# Side-chain changes in a minibinder for a Streptomyces SH3 domain-containing protein

The target is an SH3 domain-containing protein from Streptomyces.

Target sequence: MRGLRPALIGAGIAGALMAAASTAPAQAVSSPAAATHVSPARALLWIPSTGGWIKTCKESTCSKVVYAANRDQLWGIRYENNRFGNRWYQVVTVAGDRGWIWCGNTEAPCHD

Starting binder: MSKKEKRKLKKLLREFLKLAYKIQKNGEIELLAELKIYIDTLAEFPDITKEELKFFRKFYEEQKEEYEKAKAQ

Predicted structure:
Amino acid sequence: MRGLRPALIGAGIAGALMAAASTAPAQAVSSPAAATHVSPARALLWIPSTGGWIKTCKESTCSKVVYAANRDQLWGIRYENNRFGNRWYQVVTVAGDRGWIWCGNTEAPCHD
Amino acid sequence: MSKKEKRKLKKLLREFLKLAYKIQKNGEIELLAELKIYIDTLAEFPDITKEELKFFRKFYEEQKEEYEKAKAQ
Repeated sequence: MRGLRPALIGAGIAGALMAAASTAPAQAVSSPAAATHVSPARALLWIPSTGGWIKTCKESTCSKVVYAANRDQLWGIRYENNRFGNRWYQVVTVAGDRGWIWCGNTEAPCHD
Repeated sequence: MSKKEKRKLKKLLREFLKLAYKIQKNGEIELLAELKIYIDTLAEFPDITKEELKFFRKFYEEQKEEYEKAKAQ
């Protein structure tokens, strides 16, 4: 099964080191925050569930769609806060179910 | 949408996700044209929101842009 690309990277990523810290000093002027901005789409593509219901809307009282078991991988489309300020992720399951899951039932961040 | 159409949408989303995974994780960029076809098909379902379509299209454009940058190197 060859599907795996060595470009996985693994290593280079240490890419982390890109830029190896050392180069940062002078160029850091160029807005480190901007350099760290990862597109939400990429950051949200695969969100592990920690166990929780995917619901029809972004509140705990919304109707249930399907349970996302611990470690289920969800495709995160985007997130929104509900009227209480709580973050919910809009997701699709590998079975094609769609809905909203509370950030606390995922490994994805509840805050930026 | 009818129960039959909801099942069809669910199946289409499942296949769309498989394509997206292959493109992003495995680098199977040749599947971009097929991905685009699925996005256009999904857009015809009333239950698919404008926000979902915007995200799917953005994902497509980002992968296409990455591919074109890689070719130019």

Every structure and binding effect described here is predicted by computation, not measured.

## I29F and F45Q

Problem: How does the starting binder fare with I29F in helix 2 and F45Q in a loop?

Solution: It is superior by the score and becomes the working design. Neither position touches the target steadily before or after, and binder K25 loses its contact with target W46, so the contacts do not explain the gain.

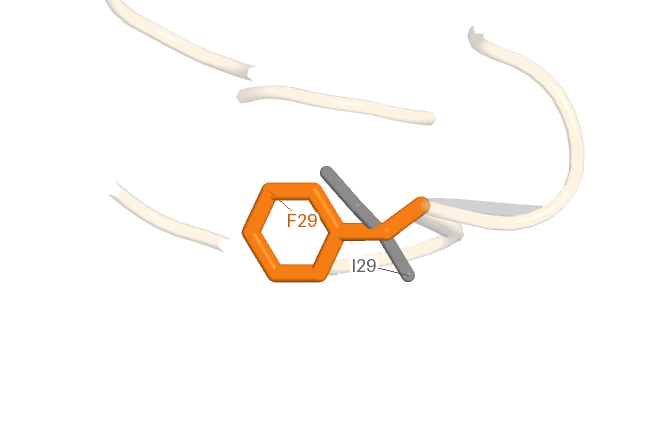
I29F, with the old side chain gray and the new one orange; target residues, blue in other close-ups, are too distant to appear. Only one of the repeated predictions is pictured each time, with dashes for its possible hydrogen bonds; some don't hold up in repeat predictions, and the text doesn't count them.

## K10N, D47Y and E52Y

Problem: What follows from replacing three charged binder residues through K10N, D47Y and E52Y?

Solution: The result is far inferior by the score and is dropped. It cannot be placed reliably on the target. In the working design, binder K10 pairs with target D97, while binder D47 and E52 hold target R98 by a backbone hydrogen bond and a salt bridge. Removing both charge pairs may be the cost.

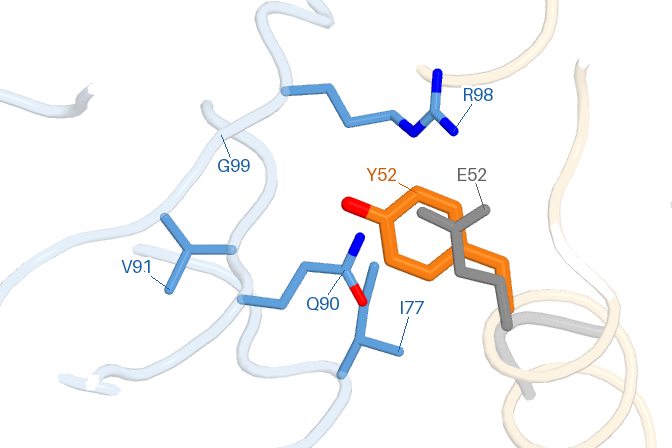
E52Y laid onto the earlier pose, near target I77, Q90 and R98.

## Y21M, F55S and K58I

Problem: What do Y21M in helix 1 and F55S and K58I in helix 3 do?

Solution: This design is far superior by the score, and all three changes enter the working design. Binder F55 lay against target W75, G76 and I77; the small S55 still touches I77 and hydrogen-bonds to W75. Binder M21 meets target W46 as the tyrosine did, and binder I58 only grazes target R42.

The binder shifts, its L13 reaching target G96 and its E51 forming a salt bridge with target R78. Serine may let helix 3 settle better against the target's strands, though no change is tested alone.

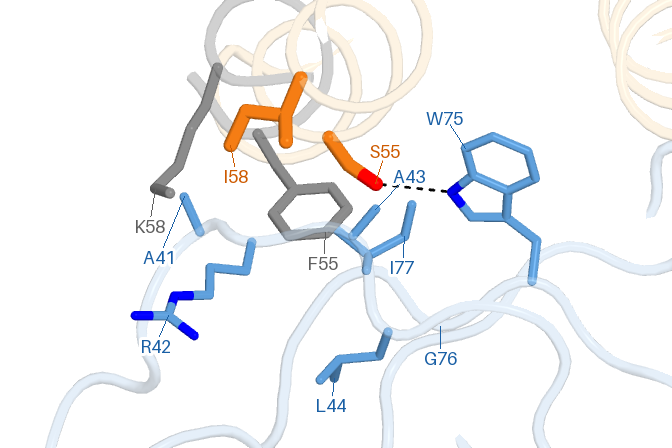
F55S and K58I beside target R42, W75, G76 and I77.

## K10Y, Q24K and I58R

Problem: How do K10Y, Q24K and I58R affect the working design?

Solution: They leave it far inferior by the score and are discarded. In a shifted pose, binder Y10 and R58 hydrogen-bond to the backbone of target A95 and P40, respectively. These bonds apparently cannot replace the lost salt bridge from binder K10 to target D97 and hydrogen bond from binder Q24 to target W46.

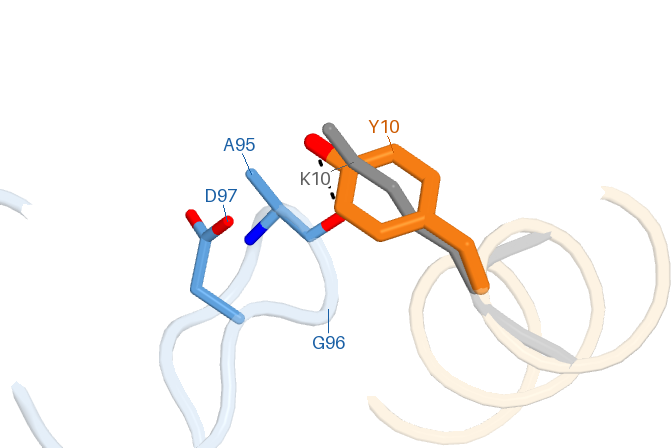
K10Y beside target A95, G96 and D97.

## L9R, E52D and F59L

Problem: What happens with L9R in helix 1 and E52D and F59L in helix 3?

Solution: The design is far inferior by the score and is not kept. Previously, binder L9 and E52 met target R98, and binder F59 rested on target L45 and W75. Now the binder sits differently and none of the replacements makes a lasting contact. The shorter side chains may lack reach, and binder R9 may repel target R98.

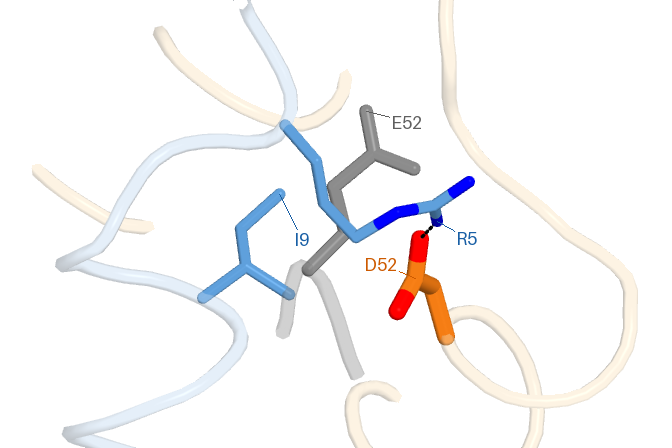
E52D in the new pose, near target R5 and I9.

## R14Y, T49N and F59W

Problem: Where do R14Y, T49N and F59W take the binder?

Solution: It ends up far inferior by the score, so the working design stands. Binder W59 adds target W46 to the phenylalanine's contacts, position 14 moves from target A95 to V94, and position 49 loses a faint touch on target R98. The larger rings may cause the accompanying shift, which separates binder L9 from target R98 and binder K10 from target A95 and G96.

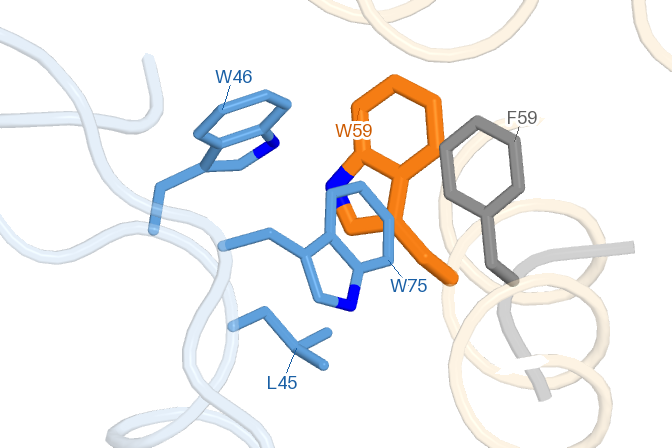
F59W among target L45, W46 and W75.

## F16H and D47A

Problem: What is the effect of F16H in helix 1 with D47A in a loop?

Solution: The design is about level by the score and is not adopted. Binder H16 still lays a ring against target W75. Binder A47 retains the backbone hydrogen bond to target R98, which suggests that this bond needs no acidic side chain.

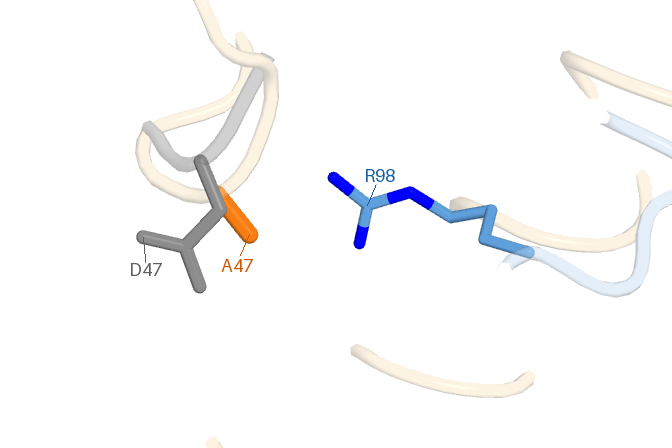
D47A next to target R98.

## E52N, S55F and E61K

Problem: How does the binder respond to E52N, S55F and E61K, all in helix 3?

Solution: By the score it is far inferior, and the changes are dropped. It takes a different pose, without the salt bridge from its E52 to target R98 or the hydrogen bond from its S55 to target W75. Those losses are the likelier cause, since position 61 has no stable contact in either design.

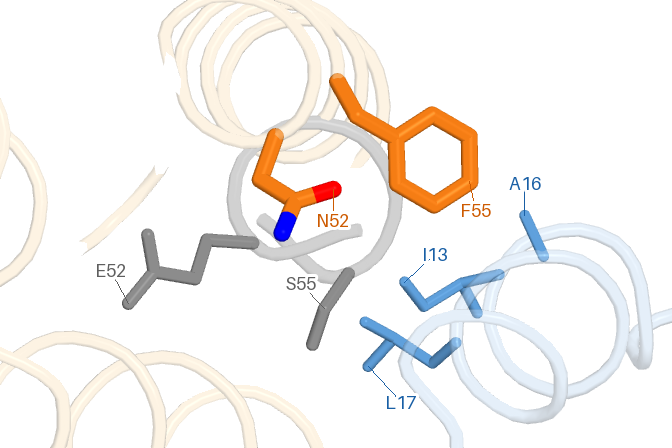
S55F and E52N in the new pose, near target I13, A16 and L17.

## K54E, I58K and K69E

Problem: What comes of rearranging the charges on helix 3 with K54E, I58K and K69E?

Solution: Little changes by the score, and the working design stays. Binder I58 only brushed target R42, and none of the new residues engages the target steadily, which probably explains the tolerance.

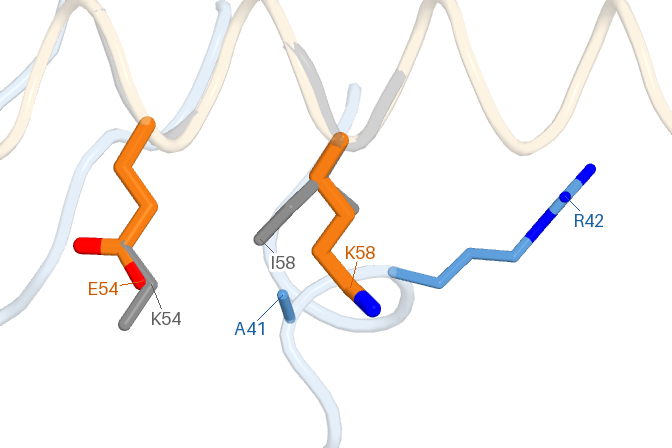
I58K and K54E with target A41 and R42.

## A20M, E52Y and I58T

Problem: How does a design carrying A20M, E52Y and I58T compare?

Solution: It is far inferior by the score and is set aside. No reliable pose emerges, so only the old contacts offer clues. Methionine may crowd target W75, where binder A20 fitted, and tyrosine cannot reproduce the salt bridge from binder E52 to target R98.

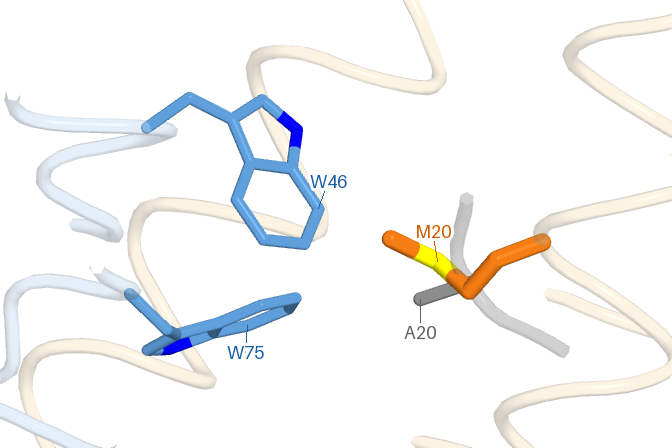
A20M laid onto the earlier pose, beside target W46 and W75.

## K10R and S55F

Problem: What results from pairing K10R with S55F?

Solution: The pair is far inferior by the score and is not kept. Binder R10 preserves the lysine's contacts, including the salt bridge to target D97. Binder F55 touches target A41, L44 and I77 but gives up the hydrogen bond to W75. As the pose shifts, binder L13, F56 and F59 lose target V92, I77 and L45, respectively. Bulk at 55 is a plausible cause, although K10R may contribute.

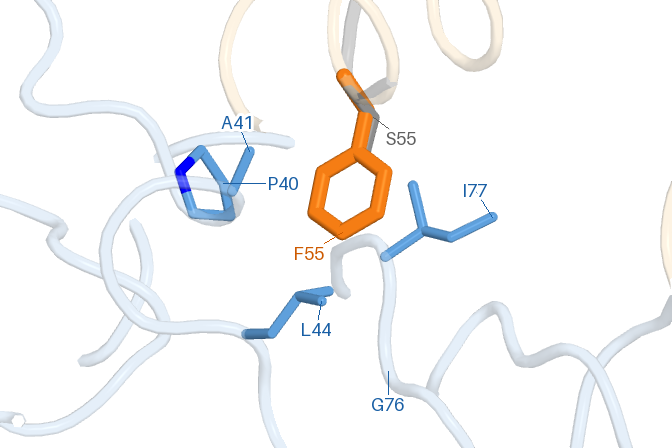
S55F among target A41, L44 and I77.

## R14I and E52D

Problem: How do R14I and the shorter acid of E52D fare together?

Solution: They prove far inferior by the score and are discarded. Binder D52 still pairs with target R98 but leaves target I77, while binder I14 touches target G96 as well as A95. The pose shifts, costing binder L9 and L13 some packing. Charge alone may not suffice at 52.

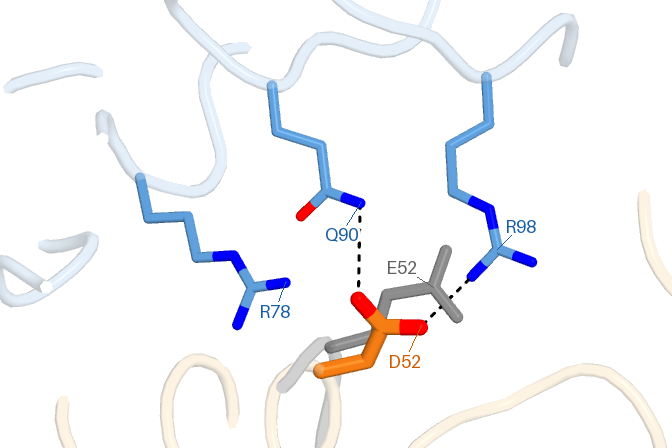
E52D with target R78, Q90 and R98.

## L9W, S55V and F56Y

Problem: What happens when L9W, S55V and F56Y enlarge three binder side chains?

Solution: The outcome is far inferior by the score, leaving the working design in place. Binder W9 loses target R98, and binder V55 touches target W75 but has no hydroxyl to bond with it. Binder Y56 keeps the phenylalanine's partners, yet in the shifted pose binder F16 comes off W75. The fit around this target tryptophan seems easily disturbed.

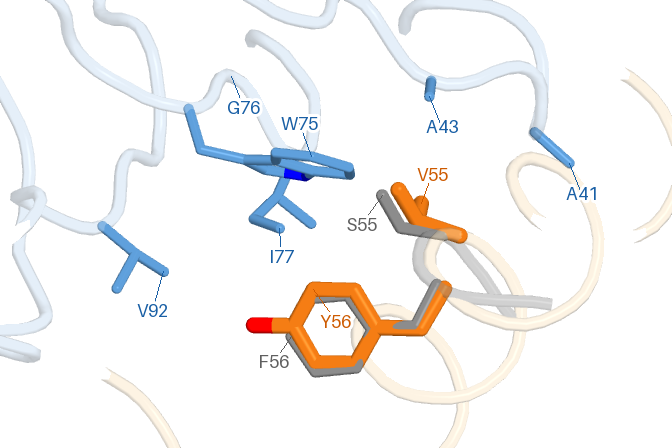
S55V and F56Y near target A43, W75 and I77.

## L17F and E52D

Problem: What does L17F in helix 1 do alongside E52D?

Solution: This combination is far inferior by the score and is dropped. Binder F17 adds target W46 and T93 to the leucine's partners, W75, V92 and V94, while binder D52 keeps its salt bridge but loses target I77. The binder shifts, and its L9 and L13 leave target R98. The ring may gain local contact at the expense of the wider fit.

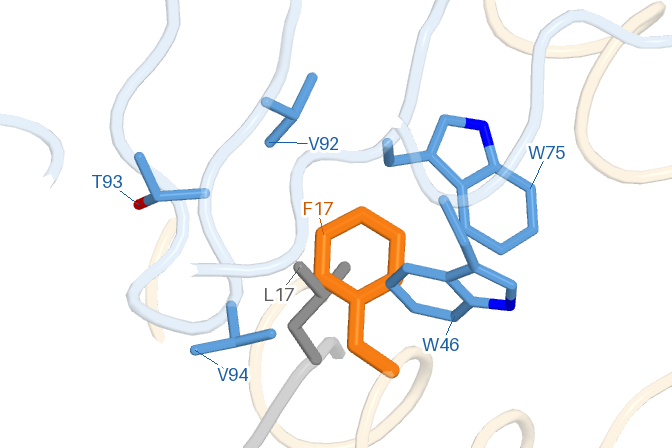
L17F among target W46, W75, V92, T93 and V94.

## K10R and E52K

Problem: How does K10R perform with the charge reversal E52K?

Solution: Far inferior by the score, this design is not retained. In a different pose, binder R10 still pairs with target D97 and hydrogen-bonds to the backbone of target A95 and G96. Binder K52 finds no steady partner, plausibly because target R98 repels it.

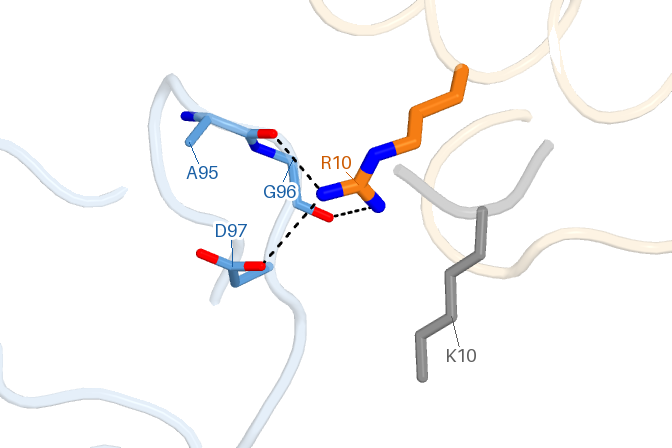
K10R beside target A95, G96 and D97.

## Q24F, F56S and F59V

Problem: What if Q24F adds a ring to helix 1 while F56S and F59V remove two from helix 3?

Solution: The design is far inferior by the score and is set aside. Binder F24 touches target W46 without the glutamine's hydrogen bond. Binder F56 and F59 together covered target L45, W75 and I77; their replacements lose those contacts, and the binder docks differently. That hydrophobic patch probably needs larger side chains.

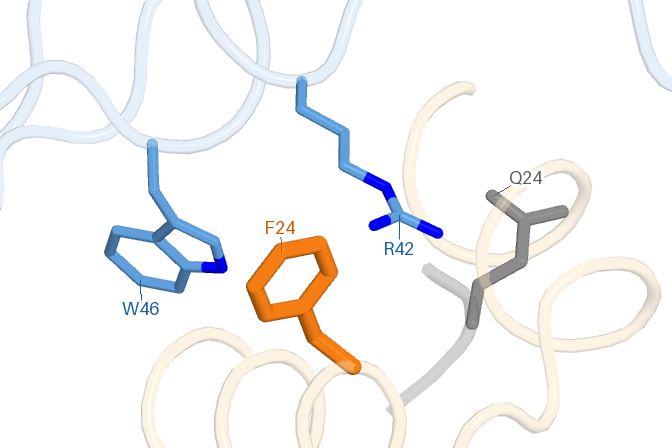
Q24F with target R42 and W46.

## R14K, Q24E and K54R

Problem: What difference do R14K, Q24E and K54R make?

Solution: The design is roughly equal by the score, and the working design is retained. Binder K14 still rests on target A95, binder E24 still hydrogen-bonds to target W46, and binder R54 merely skims target P40 and A41. Similar side chains appear to do the same jobs.

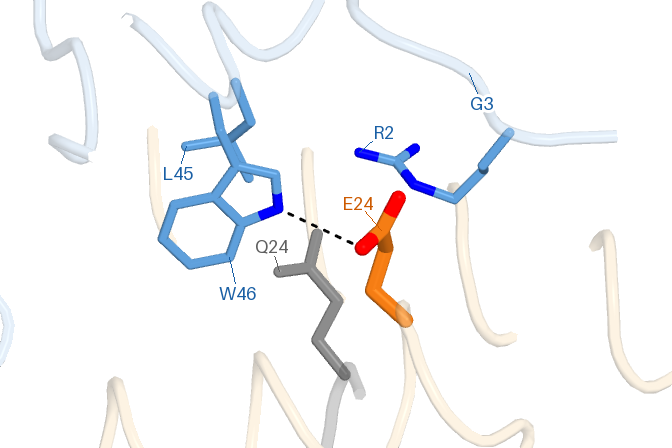
Q24E near target L45 and W46.

## L17F, I58V and F59G

Problem: How does the binder fare with L17F, I58V and F59G?

Solution: It is far inferior by the score, and the changes are dropped. Binder F17 adds target W46, but binder V58 has no steady contact and G59 hardly reaches target W75. In the shifted pose, binder S55 bonds to the backbone of target G76, while binder F16 and A20 leave target W75. Uncovering that tryptophan is a likely cost.

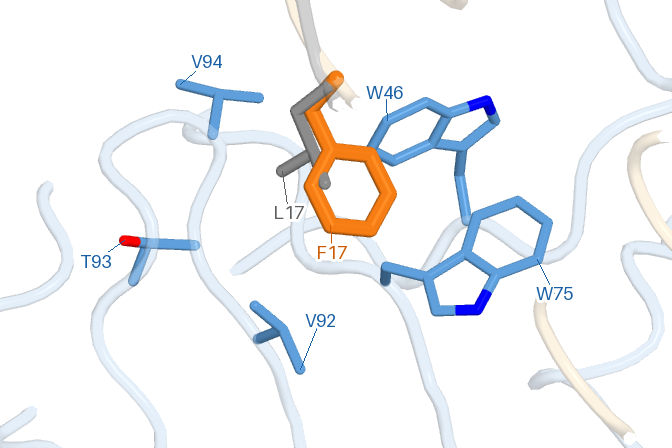
L17F beside target W46, W75, V92 and V94.

## What this target wants from a binder

The best design overall carries Y21M, I29F, F45Q, F55S and K58I, and is far superior to the start by the score.

Final binder: MSKKEKRKLKKLLREFLKLAMKIQKNGEFELLAELKIYIDTLAEQPDITKEELKSFRIFYEEQKEEYEKAKAQ

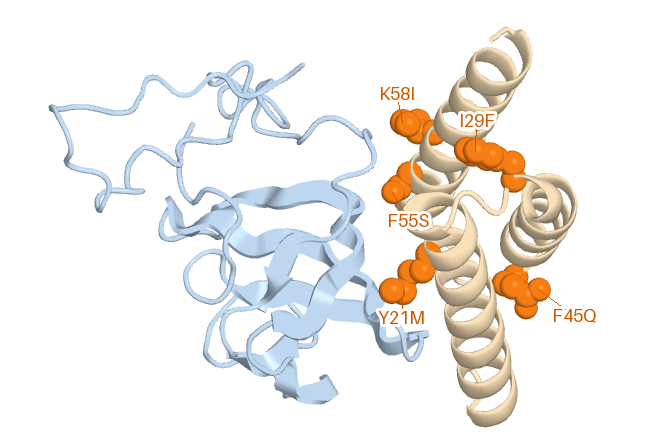
The final complex, with the target pale blue, the binder pale orange and side chains that differ from the start as orange spheres.

The predictions favor a close hydrophobic fit around target W75, supplied by binder F16, L17, A20, F56 and F59, with a small hydrogen-bonding serine at 55. Binder L13 and L17 extend this surface to target V92. At target W46, they favor packing from binder M21 and a hydrogen-bonding glutamine or glutamate at 24.

They also favor salt bridges from binder K10, E51 and E52 to target D97, R78 and R98, respectively, with binder L9 packed against that last arginine. Binder positions 47, 54, 58 and 69 appear more tolerant, and histidine can serve at 16.

Since changes always come in groups, advice on single positions is an inference. The predictions disfavor replacing binder K10, shortening, neutralizing or reversing E52, enlarging L17, A20 or S55, and making F59 either larger or smaller.